Recognition of archaeal ribosomal protein eS6 by a designed minibinder

The target was eS6, a protein of the small ribosomal subunit, from the Asgard group of archaea. Its binding site ran across several strands and loops, with many lysines and arginines set among prolines and other nonpolar residues.

Target sequence: MKIVINDPKLGKSLQKEVSEEKIRSLIGLKIGETISGTIFEYQGYEFKISGGSDSDGVPMRPDVHGGIRKRLFVSKGPGFKPAKLKRKGIRKKKMIRGNIITEDIAQINLIITKWGKEPIFKVEKKPKEKKSKK

Starting binder, 94 residues: GSYYAKMVAEHEFEIVDKEKGVIYDVEIDIWKFDYHLQAYIDVWEYELDGDPDEEPLEKRAMEVIVGMNPDPDYEYDIDEAIEEAVEFAREKLQ

Here is the predicted structure of the unmutated complex.
């Protein structure tokens, strides 16, 4: 289980592995909720839950309620998509996970909203993080 | 919380891989959050020249941050964000 901490002031991200016990305290929270950084030993920090993904990499979506993976028949782009895309939209199923953290979540994405005294990004060896993640 | 997020763009394109004999149908949704811009990418893989009504050979879902700013009113370049997400998708499929 891991967390990704994003600092919008620095434009940097940090990945940290965390114990299952710490993650249990986040089960039931939603995208957009604020948590104290104290649970991850970042005193003085506050984070908003910006997303997460399960063990298969399926991301949480802010617009889907609940905590389970869903296969939704979605037709994107009403009136915009040409008729040729209509059949694809009818047969397409997106794999979407809801906006609630559950035991199945393998990664939780956090964004800093309040900065504590000690910097999180103290790694002097690496330049700025890559924007794209693998 | 009242974390505000909304979709600000969608983009679709296809990638043809003649060596593998497949076509990837790619959909990108760009969502603006208070302090970042998120791309959600969905990919469906089909047989090249296959029946378009068949189930895909494989499905993938992925995400990538395509912008960060501490100002919740920051005006992102949405076209640049789309290009970044497209490049990310191409790299993941190659």
């Amino acid at each position: 289980m891991k967390i990704v901490i994003n600092d919008p002031k620095l434009g940097k991200s940090l990945q940290k592995e965390v114990s299952e016990e710490k993650i249990r305290s986040l089960i039931g929270l939603k995208i957009g909720e604020t948590i104290s950084g104290t649970i991850f030993e970042y005193q003085g920090y506050e984070f908003k839950i910006s997303g997460g993904s399960d063990s298969d990499g399926v991301p949480m979506r802010p617009d889907v309620h609940g905590g389970i993976r869903k296969r939704l028949f979605v037709s994107k782009g009403p009136g915009f998509k040409p008729a040729k895309l209509k059949r694809k939209g009818i047969r397409k199923k997106k794999m979407i996970r809801g906006n609630i953290i559950t035991e199945d979540i393998a990664q939780i994405n956090l964004i800093i909203t309040k900065w504590g005294k000690e910097p999180i990004f103290k790694v002097e060896k690496k330049p700025k993080e890559k924007k794209s993640k693998k | 919380g009242s974390y505000y997020a909304k979709m600000v763009a969608e983009h679709e394109f296809e990638i043809v891989d003649k060596e593998k004999g497949v076509i990837y149908d790619v959909e990108i949704d760009i969502w603006k959050f208070d302090y970042h811009l998120q791309a959600y990418i969905d990919v469906w893989e089909y047989e090249l020249d296959g029946d378009p009504d068949e189930e895909p050979l494989e499905k993938r879902a992925m995400e990538v941050i395509v912008g960060m700013n501490p100002d919740p009113d920051y005006e992102y370049d949405i076209d640049e964000a789309i290009e970044e997400a497209v490049e990310f998708a191409r790299e993941k499929l190659q």

Structures and binding effects here were all model predictions, and experiments might show otherwise.

At the outset, the binder's acidic D25, E27, D29 and D42 formed salt bridges with a basic cluster on the target, made of R61, K92 and K94. The binder's W31, F33 and Y40 gathered around target P62, its W44 lay against target K92 and K94, and its Y35, M68 and P70 met target P8. Each trial applied a pair of edits to the incumbent, the best design up to that point.

With E12D/E55Q applied in trial 1, predicted binding was maintained, and the starting design stayed the incumbent. E12, on the binder's first strand, had only brushed the target's K76, F80, K81 and L85, and the shorter aspartate grazed K81 alone. Loop position 55 made no lasting contact in either form, so there was probably little to lose.

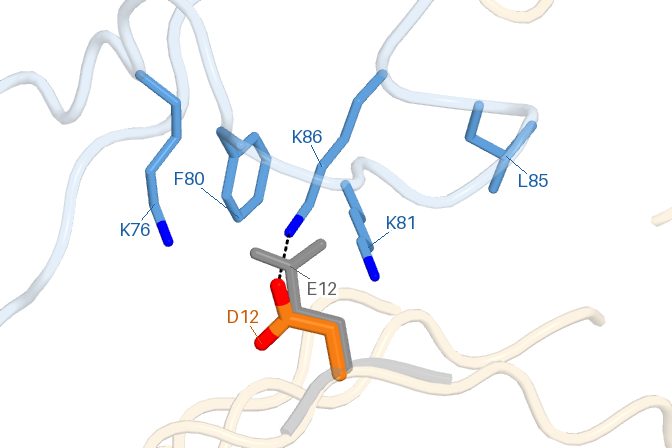
E12D near target K76, F80, K81, L85 and K86, with the old side chain gray, the new one orange and target residues blue. Only one of the repeated predictions is pictured each time, with dashes for its possible hydrogen bonds; some don't hold up in repeat predictions, and the text doesn't count them.

Per the model, binding after E14R/E54D in trial 2 moved neither up nor down, and the edits were set aside. Neither strand position 14 nor loop position 54 engaged the target steadily, which may explain why even a charge reversal passed unnoticed. Elsewhere, binder E27 lost its salt bridge to target K92, while binder H36 and M68 reached target S50 and N6.

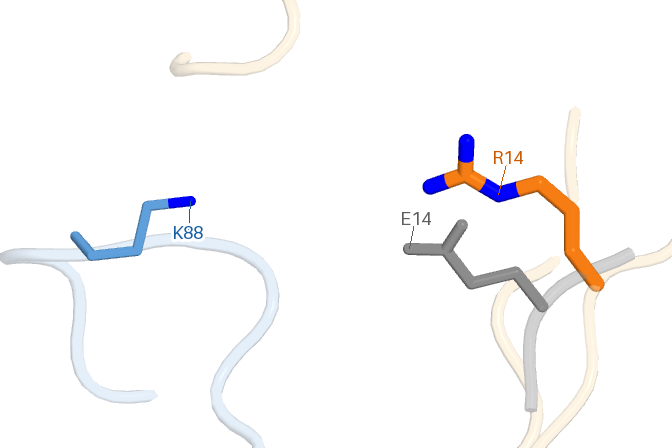
E14R, shown with target K88.

When the binder underwent D29E/M68V in trial 3, its complex was expected to form less readily. D29, on the second strand, had paired with the target's R61 and K94, and M68, on the fourth, had rested against its P8 and G11. The variant could not be placed on the target reliably. A longer acid might have misaligned the salt bridges, or the short, branched valine might have fallen short of its patch. Both edits were rejected.

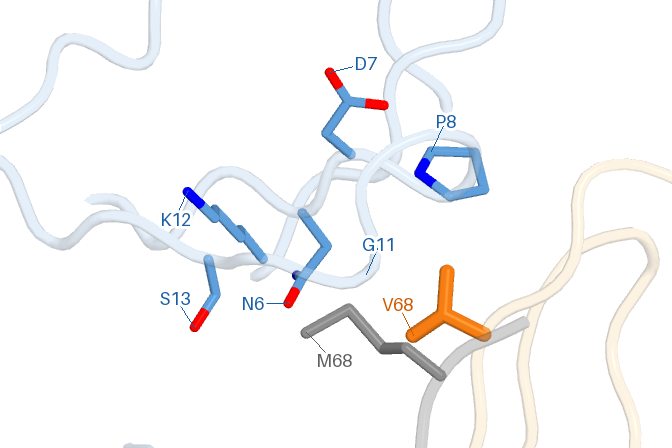
M68V beside target N6, D7, P8, G11, K12 and S13.

The predicted affinity of the D42N/D53S variant in trial 4 was about that of the incumbent, which remained. On the third strand, N42 still lay against target K94 but lacked the aspartate's salt bridge, and loop residue S53 came lightly against target I90. That bridge seemed dispensable here, although new contacts, including binder W31 with target R61 and binder A61 with target M95, may have compensated.

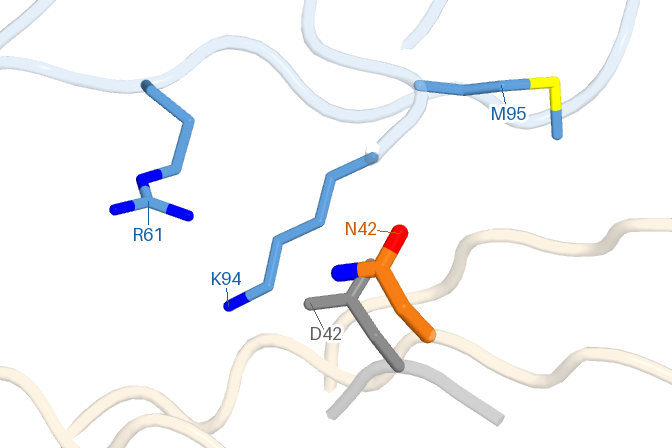
D42N with target R61, K94 and M95.

The computed outcome of E10Y/H36W in trial 5 was a loss of binding, and the pair was discarded. E10, on the first strand, had skimmed target K76, and H36, on the third, had leaned on target I111. With larger aromatic rings at both positions, the model found no dependable binding arrangement. Crowding was a possible cause, but it could not be assigned to either ring.

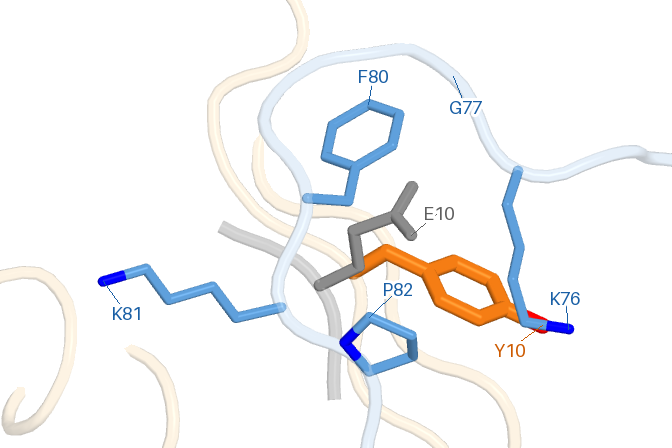
E10Y near target K76, G77, F80, K81 and P82.

With A5L/F33T applied in trial 6, modelled binding held level, and the incumbent was unchanged. Both loop residues had touched target P62, and neither replacement did so consistently. Binder W31 and Y40 also served that proline, so these outer contacts may have been partly redundant. A new salt bridge from binder D42 to target R61 could also have offset the loss.

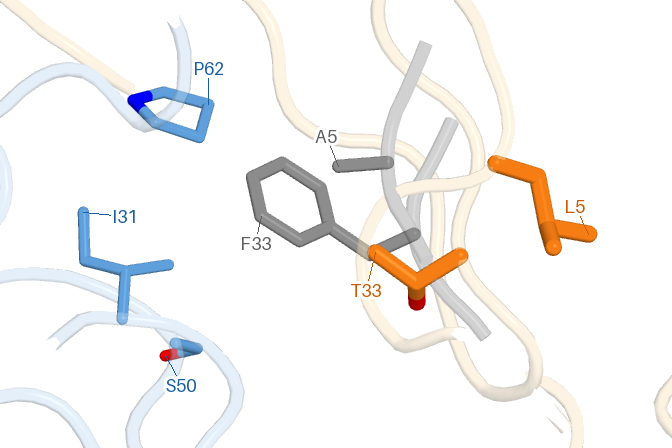
A5L/F33T with target I31, S50 and P62.

According to the model, binding after K59Q/E84Y in trial 7 moved upward, and this variant became the incumbent. K59, on the fourth strand, had made only glancing contact with target K93. Glutamine hydrogen-bonded to that residue's backbone and settled against target M95, plausibly helped by the removal of a positive charge from a basic neighborhood. On the helix, Y84 grazed target K130 and K131, where E84 had held no contact. The contacts pointed to Q59, but the binder also shifted on the target, and the edits were never tested apart.

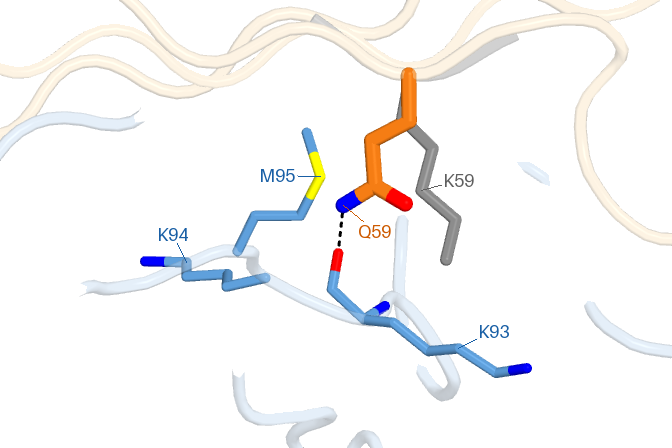
K59Q beside target K93, K94 and M95.

After E14Q/E27Q in trial 8, the complex was predicted to form about as readily as the incumbent's, and the edits were not kept. Q14 brushed target L85 and R87. On the second strand, Q27 gave up the glutamate's salt bridge to target K94 but stayed against that lysine. The binder repositioned and brought its P52 onto target R87. As in trial 4, an amide seemed able to replace an acid beside K94, perhaps because neighboring acids remained.

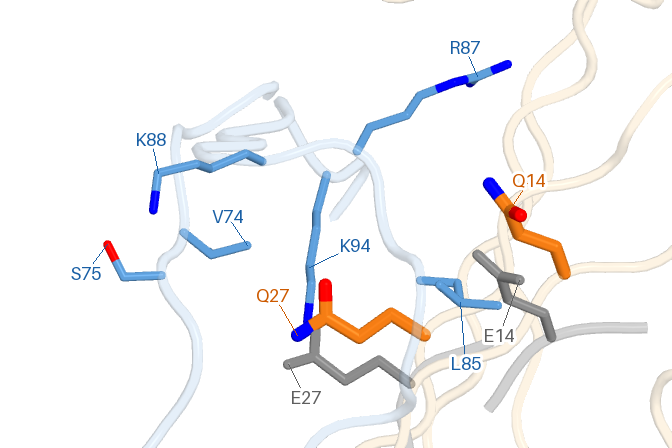
E14Q/E27Q with target V74, S75, L85, R87, K88 and K94.

The modelled affinity of the M68S/Y84Q variant in trial 9 was far lower than the incumbent's, and it was dropped. M68 had covered the target's P8, G11 and K12, whereas Y84 had only fleeting contacts with its K130 and K131. No reliable placement emerged. Both valine and serine at position 68 had now accompanied such a result, suggesting a need for methionine's long, flexible, nonpolar side chain, though each came with another edit.

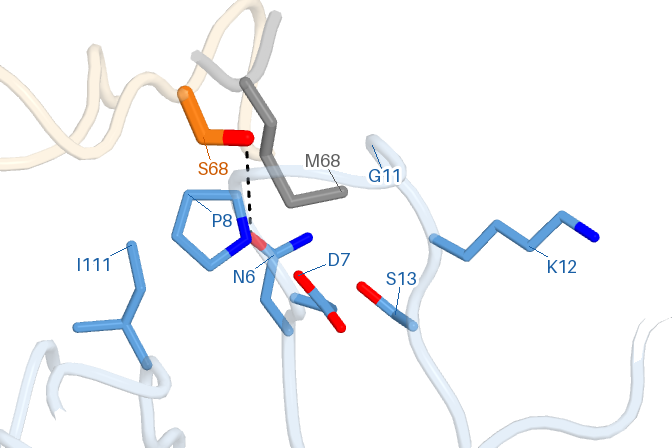
M68S near target N6, D7, P8, G11, K12, S13 and I111.

The predicted result of D42E/I65V in trial 10 was weaker binding, so the incumbent stood. E42 stayed against target K94 and added a hydrogen bond to the backbone of target M95. On the fourth strand, valine, one carbon smaller than isoleucine, nearly lost touch with target N6. The looser fit may have outweighed the new bond, or the longer acid may have carried a cost of its own.

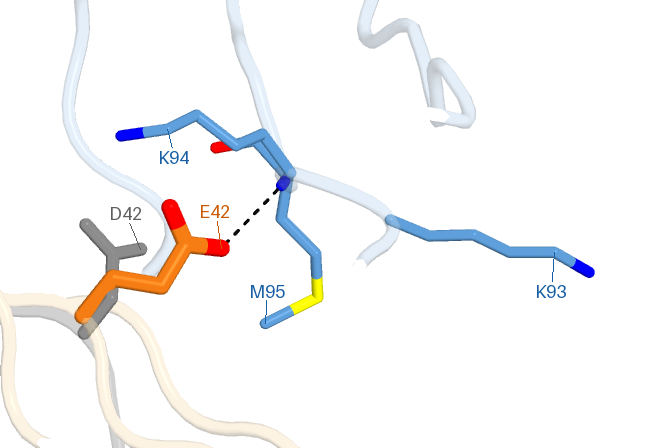
D42E with target K93, K94 and M95.

With E10Q/E12R applied in trial 11, predicted binding was enhanced, and both edits entered the incumbent. Neither glutamate had been holding the target steadily. Now Q10 lay against target F80 and R12 against target L85, and the binder moved so that its E14 hydrogen-bonded to the backbone of target K86 and R87. The arginine sat close to target K92, a like charge, but engaging the first strand with these target loops apparently outweighed any repulsion.

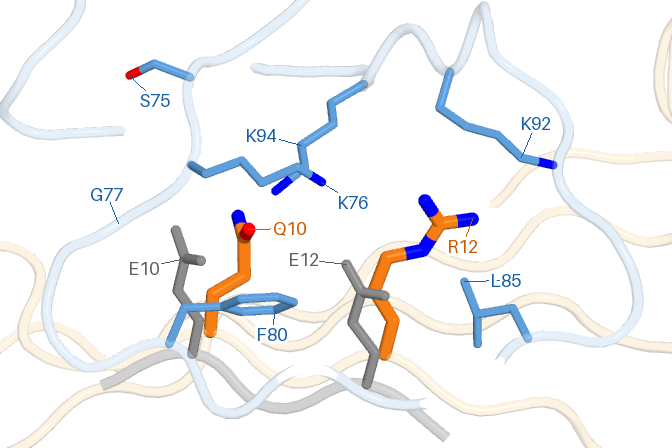
E10Q/E12R among target S75, K76, G77, F80, L85, K92 and K94.

In the model, binding after A5I/A61G in trial 12 moved downward, and the pair was rejected. I5 preserved the contact with target P62. A61, on the fourth strand, had fitted against target V58, whereas glycine only skimmed target G57 and P59. Despite gains elsewhere, binder Y40 lost target P59 and binder Q59 lost its hydrogen bond to target R71. Glycine removes a methyl group and tends to loosen a strand, which may have unsettled this region.

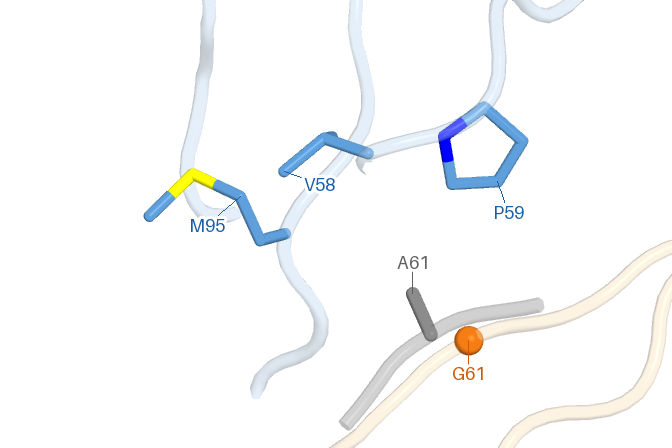
A61G beside target V58, P59 and M95.

When the binder underwent E14M/A61H in trial 13, its complex was expected to form far less readily, and the variant was discarded. The model could not settle on a bound arrangement. Methionine could not supply E14's side-chain hydrogen bonds to the backbone of target K86 and R87, and histidine may have been too large for alanine's place against target V58. Together with trial 12, this hinted that position 61 needed a small side chain, though more than glycine offered.

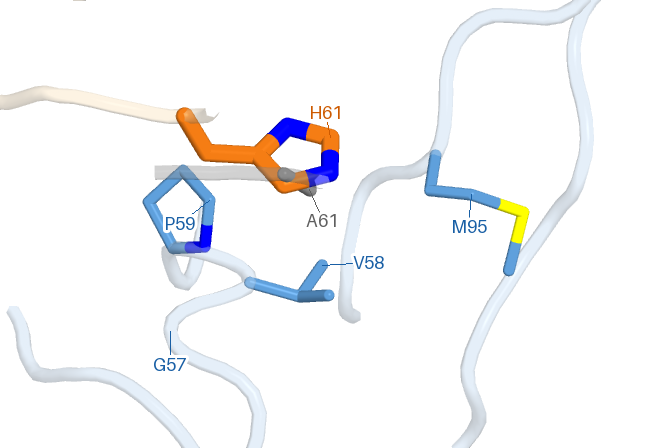
A61H with target G57, V58, P59 and M95.

The computed affinity of the Y4P/F33Y variant in trial 14 was lower than that of the incumbent, which was retained. Loop residue P4 met the target's I31, G32 and P62, where tyrosine had made no lasting contact, and Y33 kept P62 while adding I31. These local gains did not explain the decline. One possible cost lay farther off, where binder E14 lost its close fit with target K86 and its bond to the backbone of target R87.

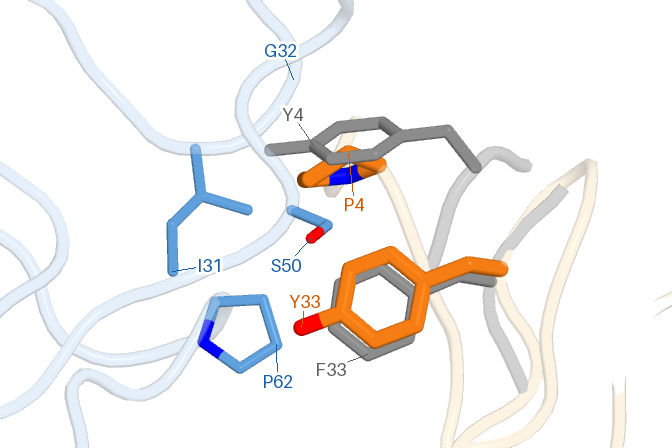
Y4P/F33Y with target I31, G32, S50 and P62.

The predicted outcome of E14H/W44G in trial 15 was a large loss of binding, and neither edit was kept. H14 rested on target L85 without the glutamate's hydrogen bonds. W44, on the third strand, had spread across target K92, K93 and K94 and bonded to the K93 backbone, all of which glycine gave up. Binder Y46 and Q59 lost contacts too. An indole suits the long hydrocarbon stems of lysines, so its removal was a likely cause. Position 14 may also have mattered more than in trials 2 and 8, before it had engaged the target.

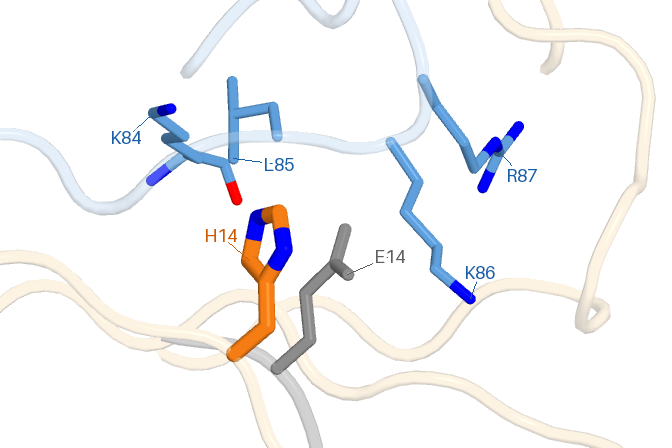
E14H near target K84, L85, K86 and R87.

With F33L/Y46L applied in trial 16, modelled binding was reduced, leaving the incumbent in place. L33 left target P62 and only grazed target I31 and S50. On the third strand, L46 still lay against target R87 but had no hydroxyl to bond with target K92. Since an earlier design had tolerated threonine at position 33, suspicion fell more on the loss of Y46, although no variant isolated it.

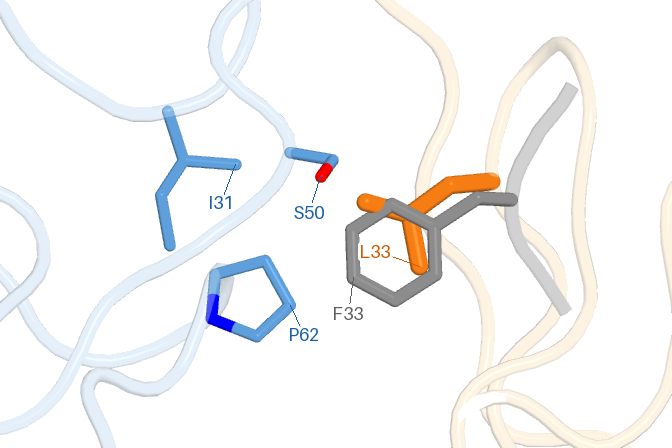
F33L with target I31, S50 and P62.

Per the model, binding after W31Y/G50A in trial 17 moved upward, and the variant became the incumbent. On the second strand, tyrosine kept tryptophan's contacts with target P62 and D63 and added a hydrogen bond to D63. In a binder loop, the backbone of A50 bonded to target R87, which glycine had scarcely reached, perhaps because alanine steadied the loop. Either bond could have contributed, and the gain came despite losses that included the salt bridge from binder D42 to target K94.

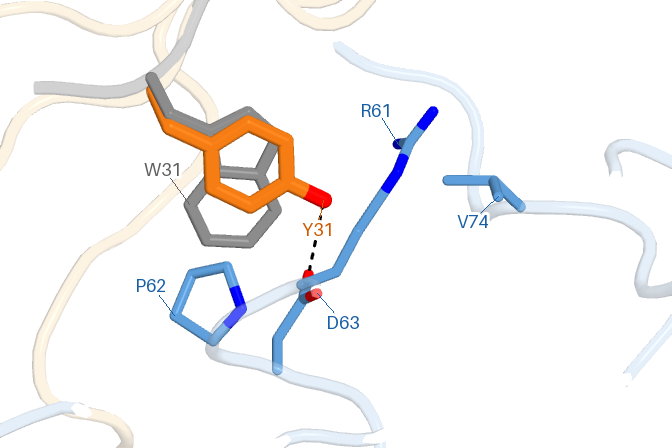
W31Y beside target R61, P62, D63 and V74.

This design was the best overall. It carried E10Q/E12R/W31Y/G50A/K59Q/E84Y, had a confidently modelled interface and was predicted to bind far better than the starting design.

Final binder: GSYYAKMVAQHRFEIVDKEKGVIYDVEIDIYKFDYHLQAYIDVWEYELDADPDEEPLEQRAMEVIVGMNPDPDYEYDIDEAIEYAVEFAREKLQ

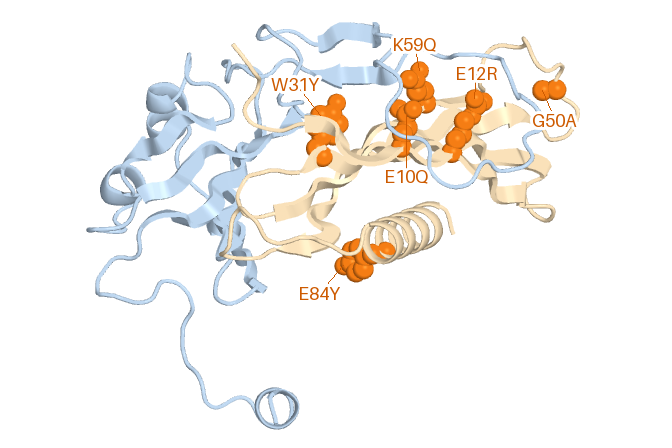
The final complex, with the target pale blue, the binder pale orange and the side chains that differ from the start as orange spheres.

The predictions favored a binder that met the target's R61, K92 and K94 with both charge and broad surface. Acids at binder positions 25, 27, 29 and 42 supplied the charge, with an amide tolerated at 27 or 42, while W44 and Y46 covered the basic side chains. Around target P59, P62 and D63, the preferred residues were Y40, a compact A61 and a tyrosine at 31 that could both cover the surface and donate a hydrogen bond. Near target N6 and P8, full-length nonpolar side chains at binder positions 65 and 68 were favored, alongside Y35 and P70.

The predictions also favored hydrogen bonds to the target's backbone, from binder Q10, E14 and Q59, together with R12 against target L85 and a bond from the backbone of binder A50 to target R87. They weighed against shrinking binder W44, I65 or M68, replacing Y46 with leucine, lengthening the acids at 29 and 42, putting glycine or histidine at 61, enlarging 10 and 36 together, and replacing E14 once it had engaged. Because the edits came in pairs, each of these preferences remained an inference.